A phenylalanine stood out at the binding site of the target, a STAS domain-containing protein from Gammaproteobacteria. It was the only aromatic residue on a largely helical surface rich in leucine and alanine. The starting binder, a miniprotein of 93 residues, met this surface with its third and fourth helices. All structures and outcomes described here were computed, and none was tested by experiment.

Target sequence: MSSLAEIRHEGAFRFTLQGDMSFASARSLLQQSQVLFPVGGDFSLDLSAVQHSDSAGVALLLEWLAAAQAGGGRLEITGLPASMRAIAGVCNLQELLPLDEEE

Starting binder sequence: DEEREEFLSLLREIAEVSPEAAEEVIKLVKEASSDEARDAILILLRALAFIIKLFKEKGDDDEDEVKNSLLQFILMVALAFELYKEEEEEEEE

This is the structural model for those sequences.
Amino acid sequence: MSSLAEIRHEGAFRFTLQGDMSFASARSLLQQSQVLFPVGGDFSLDLSAVQHSDSAGVALLLEWLAAAQAGGGRLEITGLPASMRAIAGVCNLQELLPLDEEE
Amino acid sequence: DEEREEFLSLLREIAEVSPEAAEEVIKLVKEASSDEARDAILILLRALAFIIKLFKEKGDDDEDEVKNSLLQFILMVALAFELYKEEEEEEEE
Repeated sequence: MSSLAEIRHEGAFRFTLQGDMSFASARSLLQQSQVLFPVGGDFSLDLSAVQHSDSAGVALLLEWLAAAQAGGGRLEITGLPASMRAIAGVCNLQELLPLDEEE
Repeated sequence: DEEREEFLSLLREIAEVSPEAAEEVIKLVKEASSDEARDAILILLRALAFIIKLFKEKGDDDEDEVKNSLLQFILMVALAFELYKEEEEEEEE
């Protein structure tokens, strides 16, 4: 059973995502992001409330990072799920991306 | 048609780096039966193009490293897609 996926604007340039970040939710999340995320400039996305994620979710995150870079801004990711971190590691992507700024 | 043209352009870009990666994406496309699946695959293609760009910007990367990263990522997305197809079939019944 798939869960609803929702991006929430927390004020300023801060956003959170809850629910599934997966193959099933990728279209909905992309559509929401096109309305909510700023074009250009820096913003942050907190993934700590993500309940399920898979490699399609990682692909979506990469698209968001690409869009932010293209706009001249920086997307800061916090609360990266362990599954997404593992996928990035297996694919040798961790050193290319600012996927987790734990420190 | 614009979506189809973007798909073909991205696929060609990936094939120039790794024909094997492009073949794996084509297999996913052949199995996609819903708008959600097709949109997710297009997202995958854009992500792959971004990965290629990042390796080029890094400047020191081995062509084999790029090919392996693309293939590994596609294969992991293919696994997620198999799980999605199982869920999609259950919902349509």

Binder helix 3 ran from the target's Arg27 across Ala59 and Leu62 to Leu96, while helix 4 ran from the target's Cys91 past Ser55 to that phenylalanine, Phe23. Each design was compared with its parent, the best sequence found up to that point.

## Design 1: S69H, V77L, F81Y

Together, S69H, V77L and F81Y in helix 4 were predicted to impair binding severely. Leu77 reached the target's Phe23 and Ala56, and Tyr81 stayed against Phe23. His69 lay against target Asn92 but gave up the serine's hydrogen bond to the Cys91 backbone, and binder Glu65 lost its bond to Asn92. These polar losses may have outweighed the added packing.

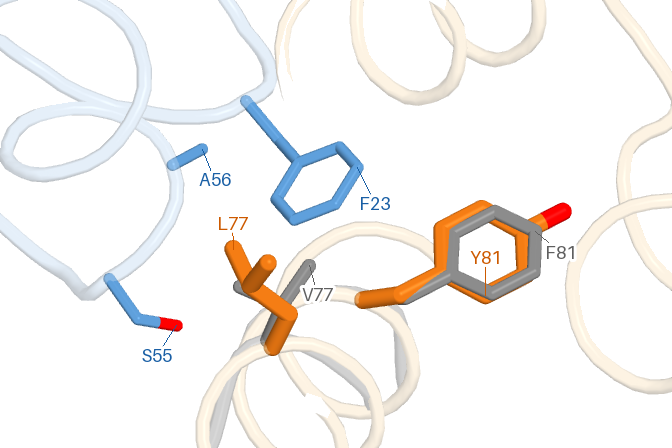
V77L and F81Y beside target Phe23, Ser55 and Ala56, with old side chains in gray, new ones in orange and target residues in blue. Throughout, dashed lines are the polar contacts of just the one model drawn; some don't hold up in repeat predictions, and the text doesn't count them.

## Design 2: F50L, M76V

The design carrying F50L and M76V was predicted to bind worse. In helix 3, Phe50 had covered the target's Leu62, Leu65 and Ala66, whereas leucine reached only Ala66. In helix 4, Val76 lost the methionine's contact with target Val90 and its backbone hydrogen bond to Ser55. Both smaller side chains probably left nonpolar surface less well covered.

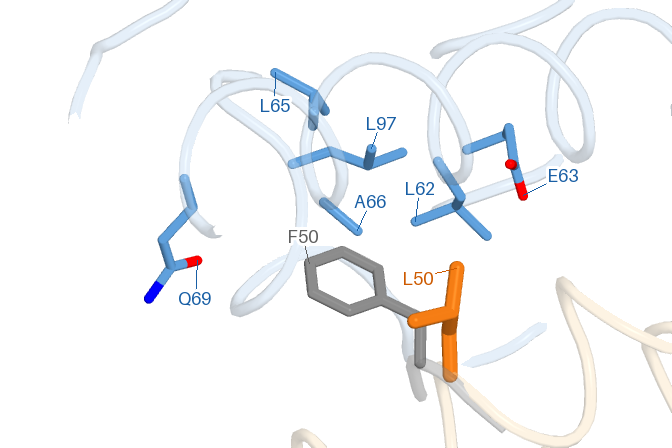
F50L with target Leu62, Leu65, Ala66 and their neighbors.

## Design 3: A47K, E57M

The calculation strongly disfavored A47K with E57M, both in helix 3. The binder could not be placed reliably, so its new contacts were unknown. In the parent, Ala47 sat against the target's Ala59 and Leu62, a nonpolar spot that seemed ill suited to a long, charged lysine. Methionine also removed the carboxylate that had bonded to target Gln69.

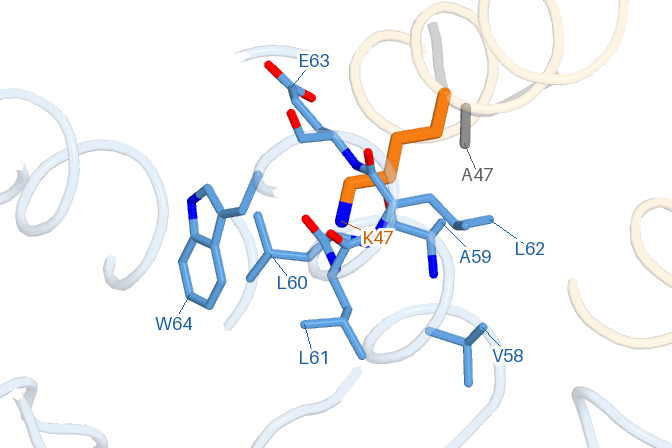
A47K overlaid on the parent's pose, near target Ala59, Leu62 and Glu63.

## Design 4: D39T, K67G, A80P

The predicted effect of D39T, K67G and A80P was negative. Thr39 still touched the target's Arg27 but formed no salt bridge. Pro80 kept the alanine's contact with target Asp54, and position 67 made no lasting contact before or after. Glycine and proline both tend to destabilize helices, so a weakened helix 4 was a plausible cause.

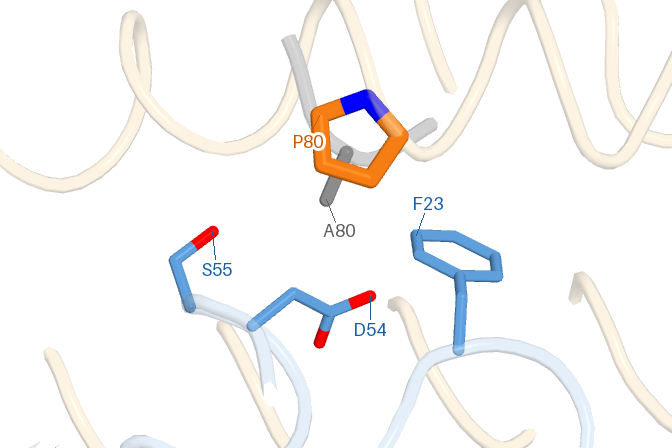
A80P beside target Phe23, Asp54 and Ser55.

## Design 5: I43N, A47E, F50G

Combining I43N, A47E and F50G was predicted to be highly damaging, and no dependable model of the complex emerged. The original residues had formed a nonpolar stripe on successive turns of helix 3, covering target residues that included Leu30, Leu60 and Leu62. An amide, a charge and a glycine presumably erased that complementary surface.

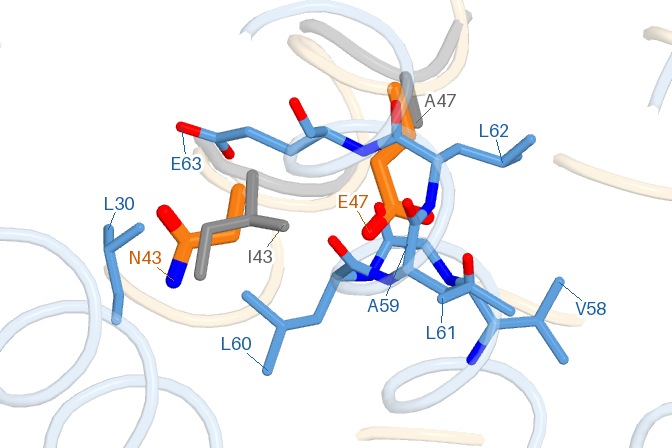
I43N and A47E superimposed on the parent's pose, with target Leu30, Ala59, Leu60 and Leu62.

## Design 6: I43V, L44K, F73Q

With I43V, L44K and F73Q, the binder was predicted to bind far worse. Its placement was uncertain, leaving only the parent's contacts as a guide. Phe73 in helix 4 had rested among the target's Val58, Ala59, Leu62, Ile87 and Cys91, a poor setting for polar glutamine. Shortening binder Ile43, or adding a charge where Leu44 had grazed target Ala59, may also have contributed.

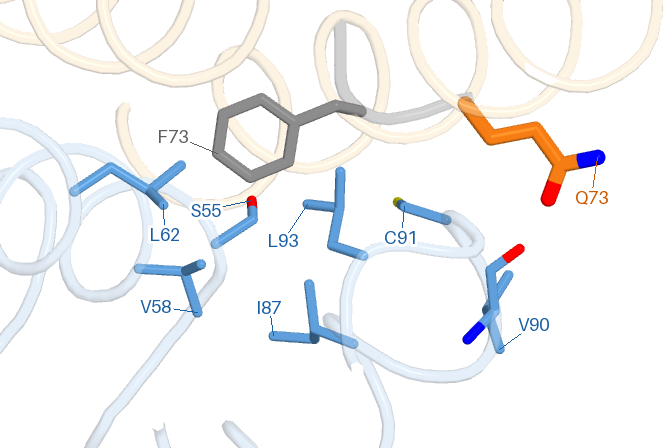
F73Q overlaid on the parent's pose, among target Val58, Leu62, Ile87 and Cys91.

## Design 7: F55Y, E57Q, V77F

The set F55Y, E57Q and V77F was predicted to be advantageous, and this design became the parent. Val77 had touched only the target's Ser55. Phe77 kept the backbone hydrogen bond to that serine and extended to Phe23, Ala56 and Ala59. In helix 3, Tyr55 remained on target Leu96, while Gln57 only brushed Gln69. The broader packing at position 77 was the likeliest source of the gain, although it was not tested alone.

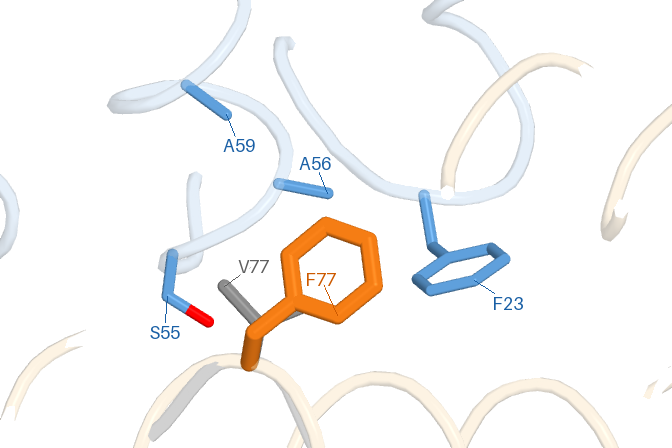
V77F with target Phe23, Ser55, Ala56 and Ala59.

## Design 8: F77M, A80W

Introducing F77M and A80W had a strongly negative predicted effect. Met77 lost the contact with target Ala59 and the backbone hydrogen bond to Ser55. Trp80 touched the target's Phe23 and Asp54, as alanine already had in this parent. A flexible chain may have replaced the ring poorly, or the bulky indole may have crowded helix 4.

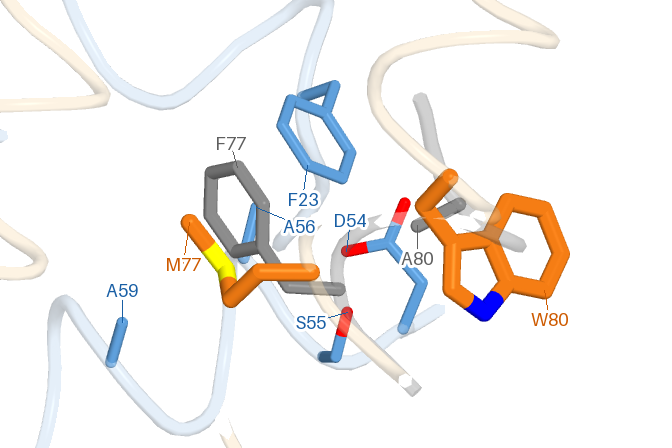
F77M and A80W near target Phe23, Asp54, Ser55 and Ala59.

## Design 9: F50Y, Y84F

F50Y and Y84F were predicted to be tolerated, with no clear gain, and the parent was retained. Tyr50 preserved the ring's packing and added a hydrogen bond to the target's Gln69. In helix 4, Phe84 still met target Phe23 and Ala24, suggesting that the hydroxyl at this position was dispensable.

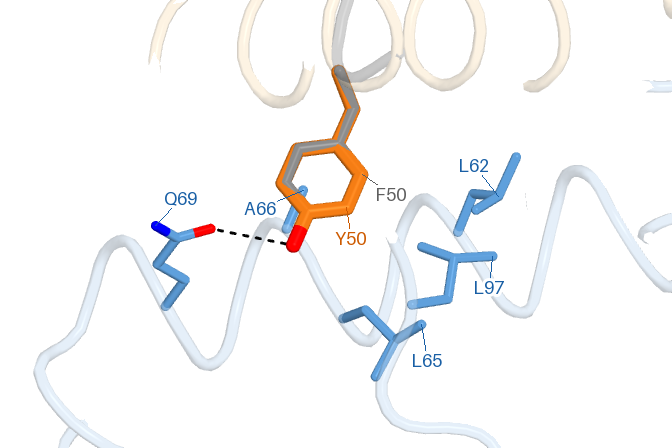
F50Y beside target Leu62, Leu65, Ala66 and Gln69.

## Design 10: D39A, A47F, K58A

The helix 3 mutations D39A, A47F and K58A were predicted to impair binding. Ala39 lost the salt bridge to target Arg27, and Ala58 no longer reached Leu96. Phe47 gained a contact with target Leu93, but the binder's Phe50 and Ile51 both came off Leu62. The large ring appeared to win space at its neighbors' expense.

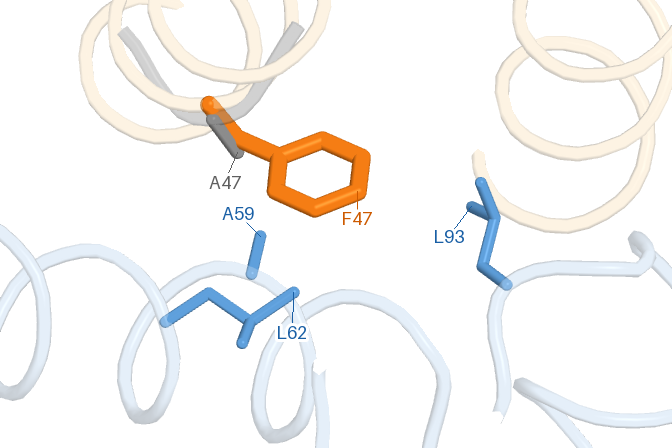
A47F with target Ala59, Leu62 and Leu93.

## Design 11: D39S, F77Y

Predicted binding was essentially unchanged by D39S and F77Y, and neither was kept. Ser39 replaced the salt bridge to the target's Arg27 with a hydrogen bond. Tyr77 retained the phenylalanine's contacts and also leaned on target Ser55, consistent with either ring suiting this position.

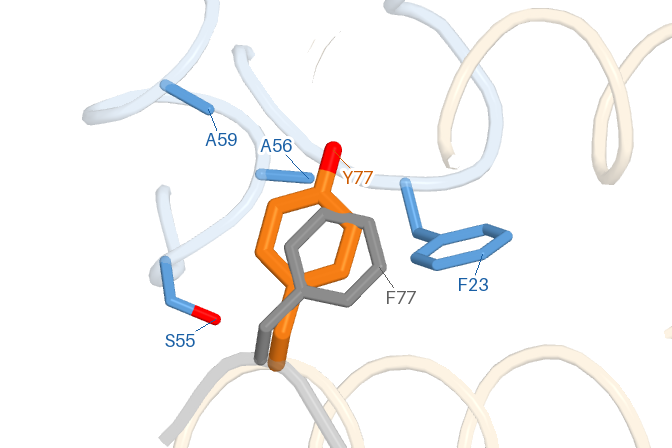
F77Y near target Phe23, Ser55, Ala56 and Ala59.

## Design 12: I51T, Q57H, F73Y

The combination of I51T, Q57H and F73Y was heavily disfavored by the calculation. Thr51 touched target Leu96 instead of Leu62 and Leu93, and His57 made no persistent contact. Tyr73 formed hydrogen bonds to the target backbone at Ser55 and Ala59, but binder Phe50, Leu54 and Lys58 each lost packing. The new bonds apparently could not repay the cost of adding polar groups to a nonpolar region.

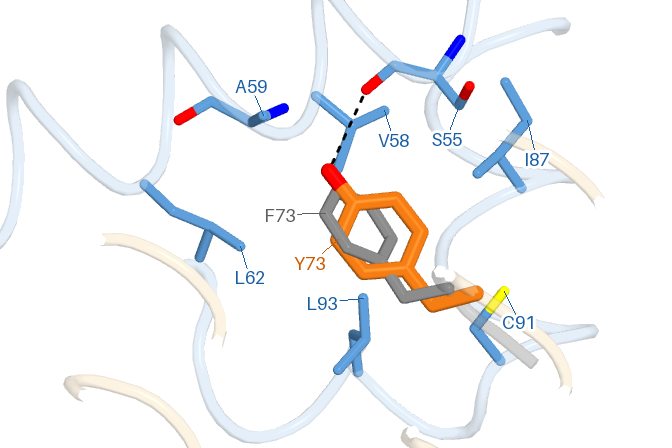
F73Y among target Ser55, Val58, Ala59, Cys91 and Leu93.

## Design 13: E23R, F50Y

Pairing E23R with F50Y was predicted to be neutral, so the parent stayed. Binder position 23, in helix 2, had no stable contact with the target as either residue. Tyr50 again bonded to target Gln69, and the result suggested that this bond added little by itself.

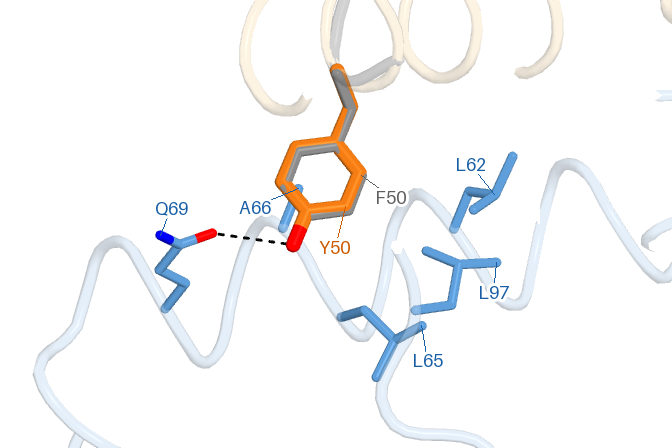
F50Y with target Gln69 and the nearby Leu62, Leu65 and Ala66.

## Design 14: D39V, F50Y, M76L

D39V, F50Y and M76L together were predicted to improve binding, and all were carried forward. In the parent, Met76 had retained only its backbone hydrogen bond to target Ser55; leucine kept this and added packing against Ile87. Val39 rested on target Arg27 without a salt bridge, and Tyr50 bonded to Gln69. Because designs 9 and 13 had gained nothing with F50Y, the benefit probably involved Leu76, Val39 or both.

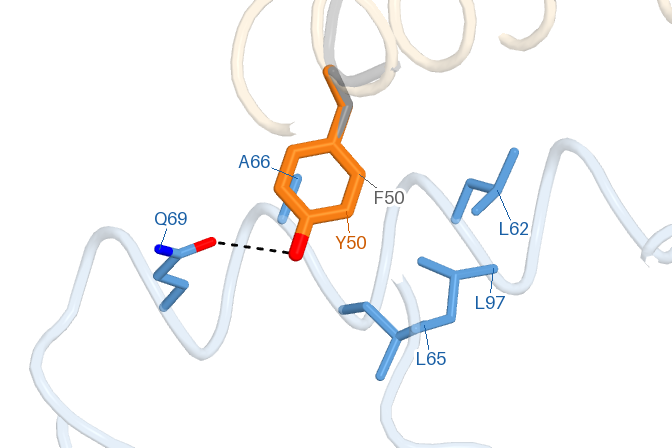
F50Y near target Leu62, Leu65, Ala66, Gln69 and Leu97.

## Design 15: Y55W, F73V

The variant with Y55W and F73V was predicted to bind worse than its new parent. Trp55 lost the tyrosine's contact with target Leu96. Val73 still met the target's Cys91 but no longer reached Val58, Ala59, Leu62 or Ile87. Either loss of nonpolar packing could have been responsible.

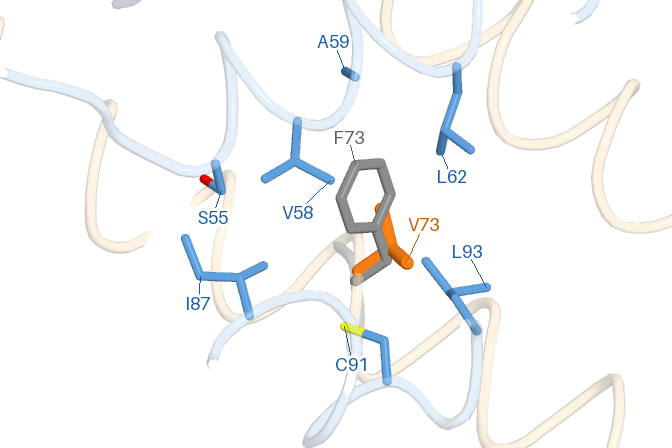
F73V with target Val58, Ala59, Leu62, Ile87 and Cys91.

## Design 16: E36Y, L76F, A80F

The aromatic substitutions E36Y, L76F and A80F were predicted to be very damaging. Tyr36 in helix 3 forfeited a salt bridge to target Arg27. Phe76 touched target Cys91 in place of Ile87, and Phe80 added contacts with Phe23 and Ser55. Binder residues 76 and 77 both lost their backbone hydrogen bonds to Ser55, suggesting that the extra bulk had displaced helix 4.

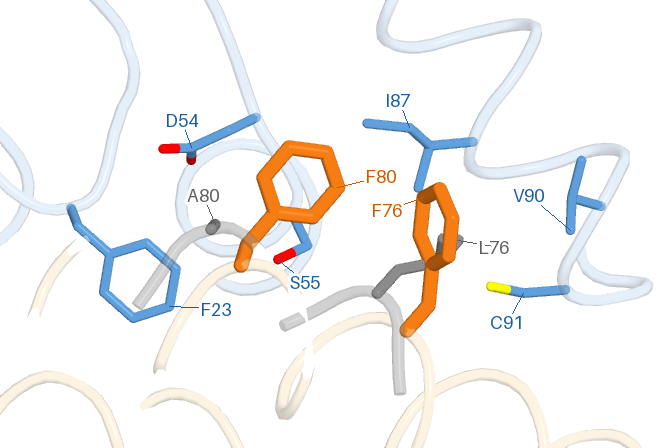
L76F and A80F beside target Phe23, Asp54, Ser55, Ile87 and Cys91.

## Design 17: D35Y, A47L

For D35Y with A47L, the predicted effect was negative. Tyr35 in helix 3 lay against target Arg27, which the aspartate had scarcely reached. Leu47 contacted the same residues as alanine, but the binder's Tyr50 and Ile51 lost their hold on target Leu62. This echoed design 10 and strengthened the inference that position 47 had little spare room.

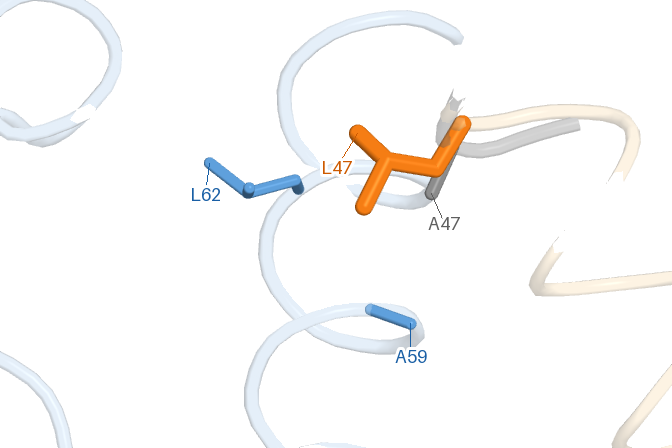
A47L against target Ala59 and Leu62.

## Design 18: F73L, A80V

The pair F73L and A80V was favored by the calculation, and both were kept. Val80 added the target's Phe23 to its contact with Asp54. Elsewhere, binder Lys58 regained a salt bridge to target Glu95, and binder Gln72 reached Val90. Leu73 retained only target Cys91, just as valine had in design 15, so the contacts at position 73 did not explain the gain. A modest enlargement at position 80 may have helped, but the mutations were not tested separately.

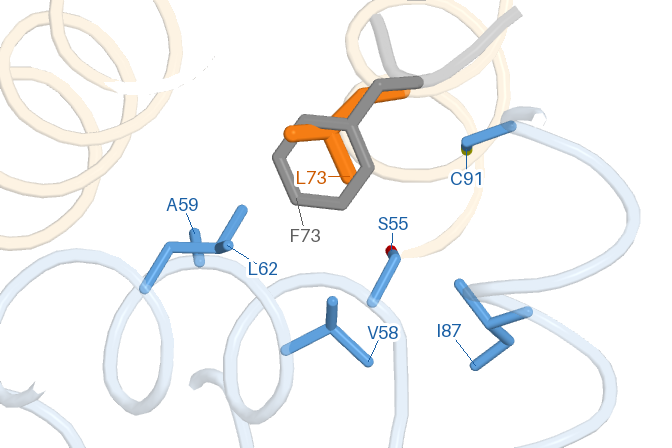
F73L among target Val58, Ala59, Leu62, Ile87 and Cys91.

## The resulting binder and the target's preferences

Design 18 was the best overall. Its interface was modelled with confidence, and it was predicted to bind far better than the starting sequence. It carried D39V, F50Y, F55Y, E57Q, F73L, M76L, V77F and A80V.

Final binder sequence: DEEREEFLSLLREIAEVSPEAAEEVIKLVKEASSDEARVAILILLRALAYIIKLYKQKGDDDEDEVKNSLLQLILLFALVFELYKEEEEEEEE

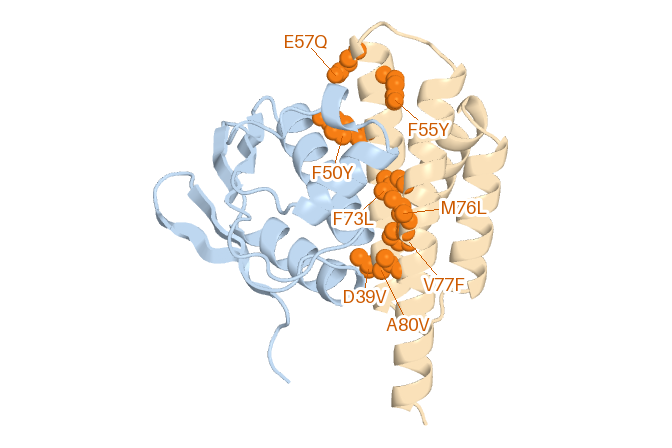
The final complex, with the target in pale blue, the binder in pale orange and side chains that differ from the start as orange spheres.

On binder helix 3, the predictions favored a continuous nonpolar stripe over the target's Ala59 and Leu62 region: isoleucine at 43 and 51, a small alanine at 47, and phenylalanine or tyrosine at 50. Salt bridges from binder Glu36, Arg46 and Lys58 to target Arg27, Glu63 and Glu95 bordered this stripe, whereas the charge at binder position 39 was dispensable.

On helix 4, they favored leucine at 73 and 76, an aromatic ring at 77 and a compact valine at 80. The last two joined binder Phe81 and Tyr84 around the target's Phe23, while the backbone hydrogen bonds to Ser55 stayed intact.

Disfavored designs included those with bulk or charge at binder position 47, polar groups at 43, 51 or 73, large rings at 76 or 80, or helix-breaking residues in helix 4. Since every design combined mutations, these preferences remained inferences. Overall, the predictions favored side chains that extended nonpolar packing without dislodging their neighbors.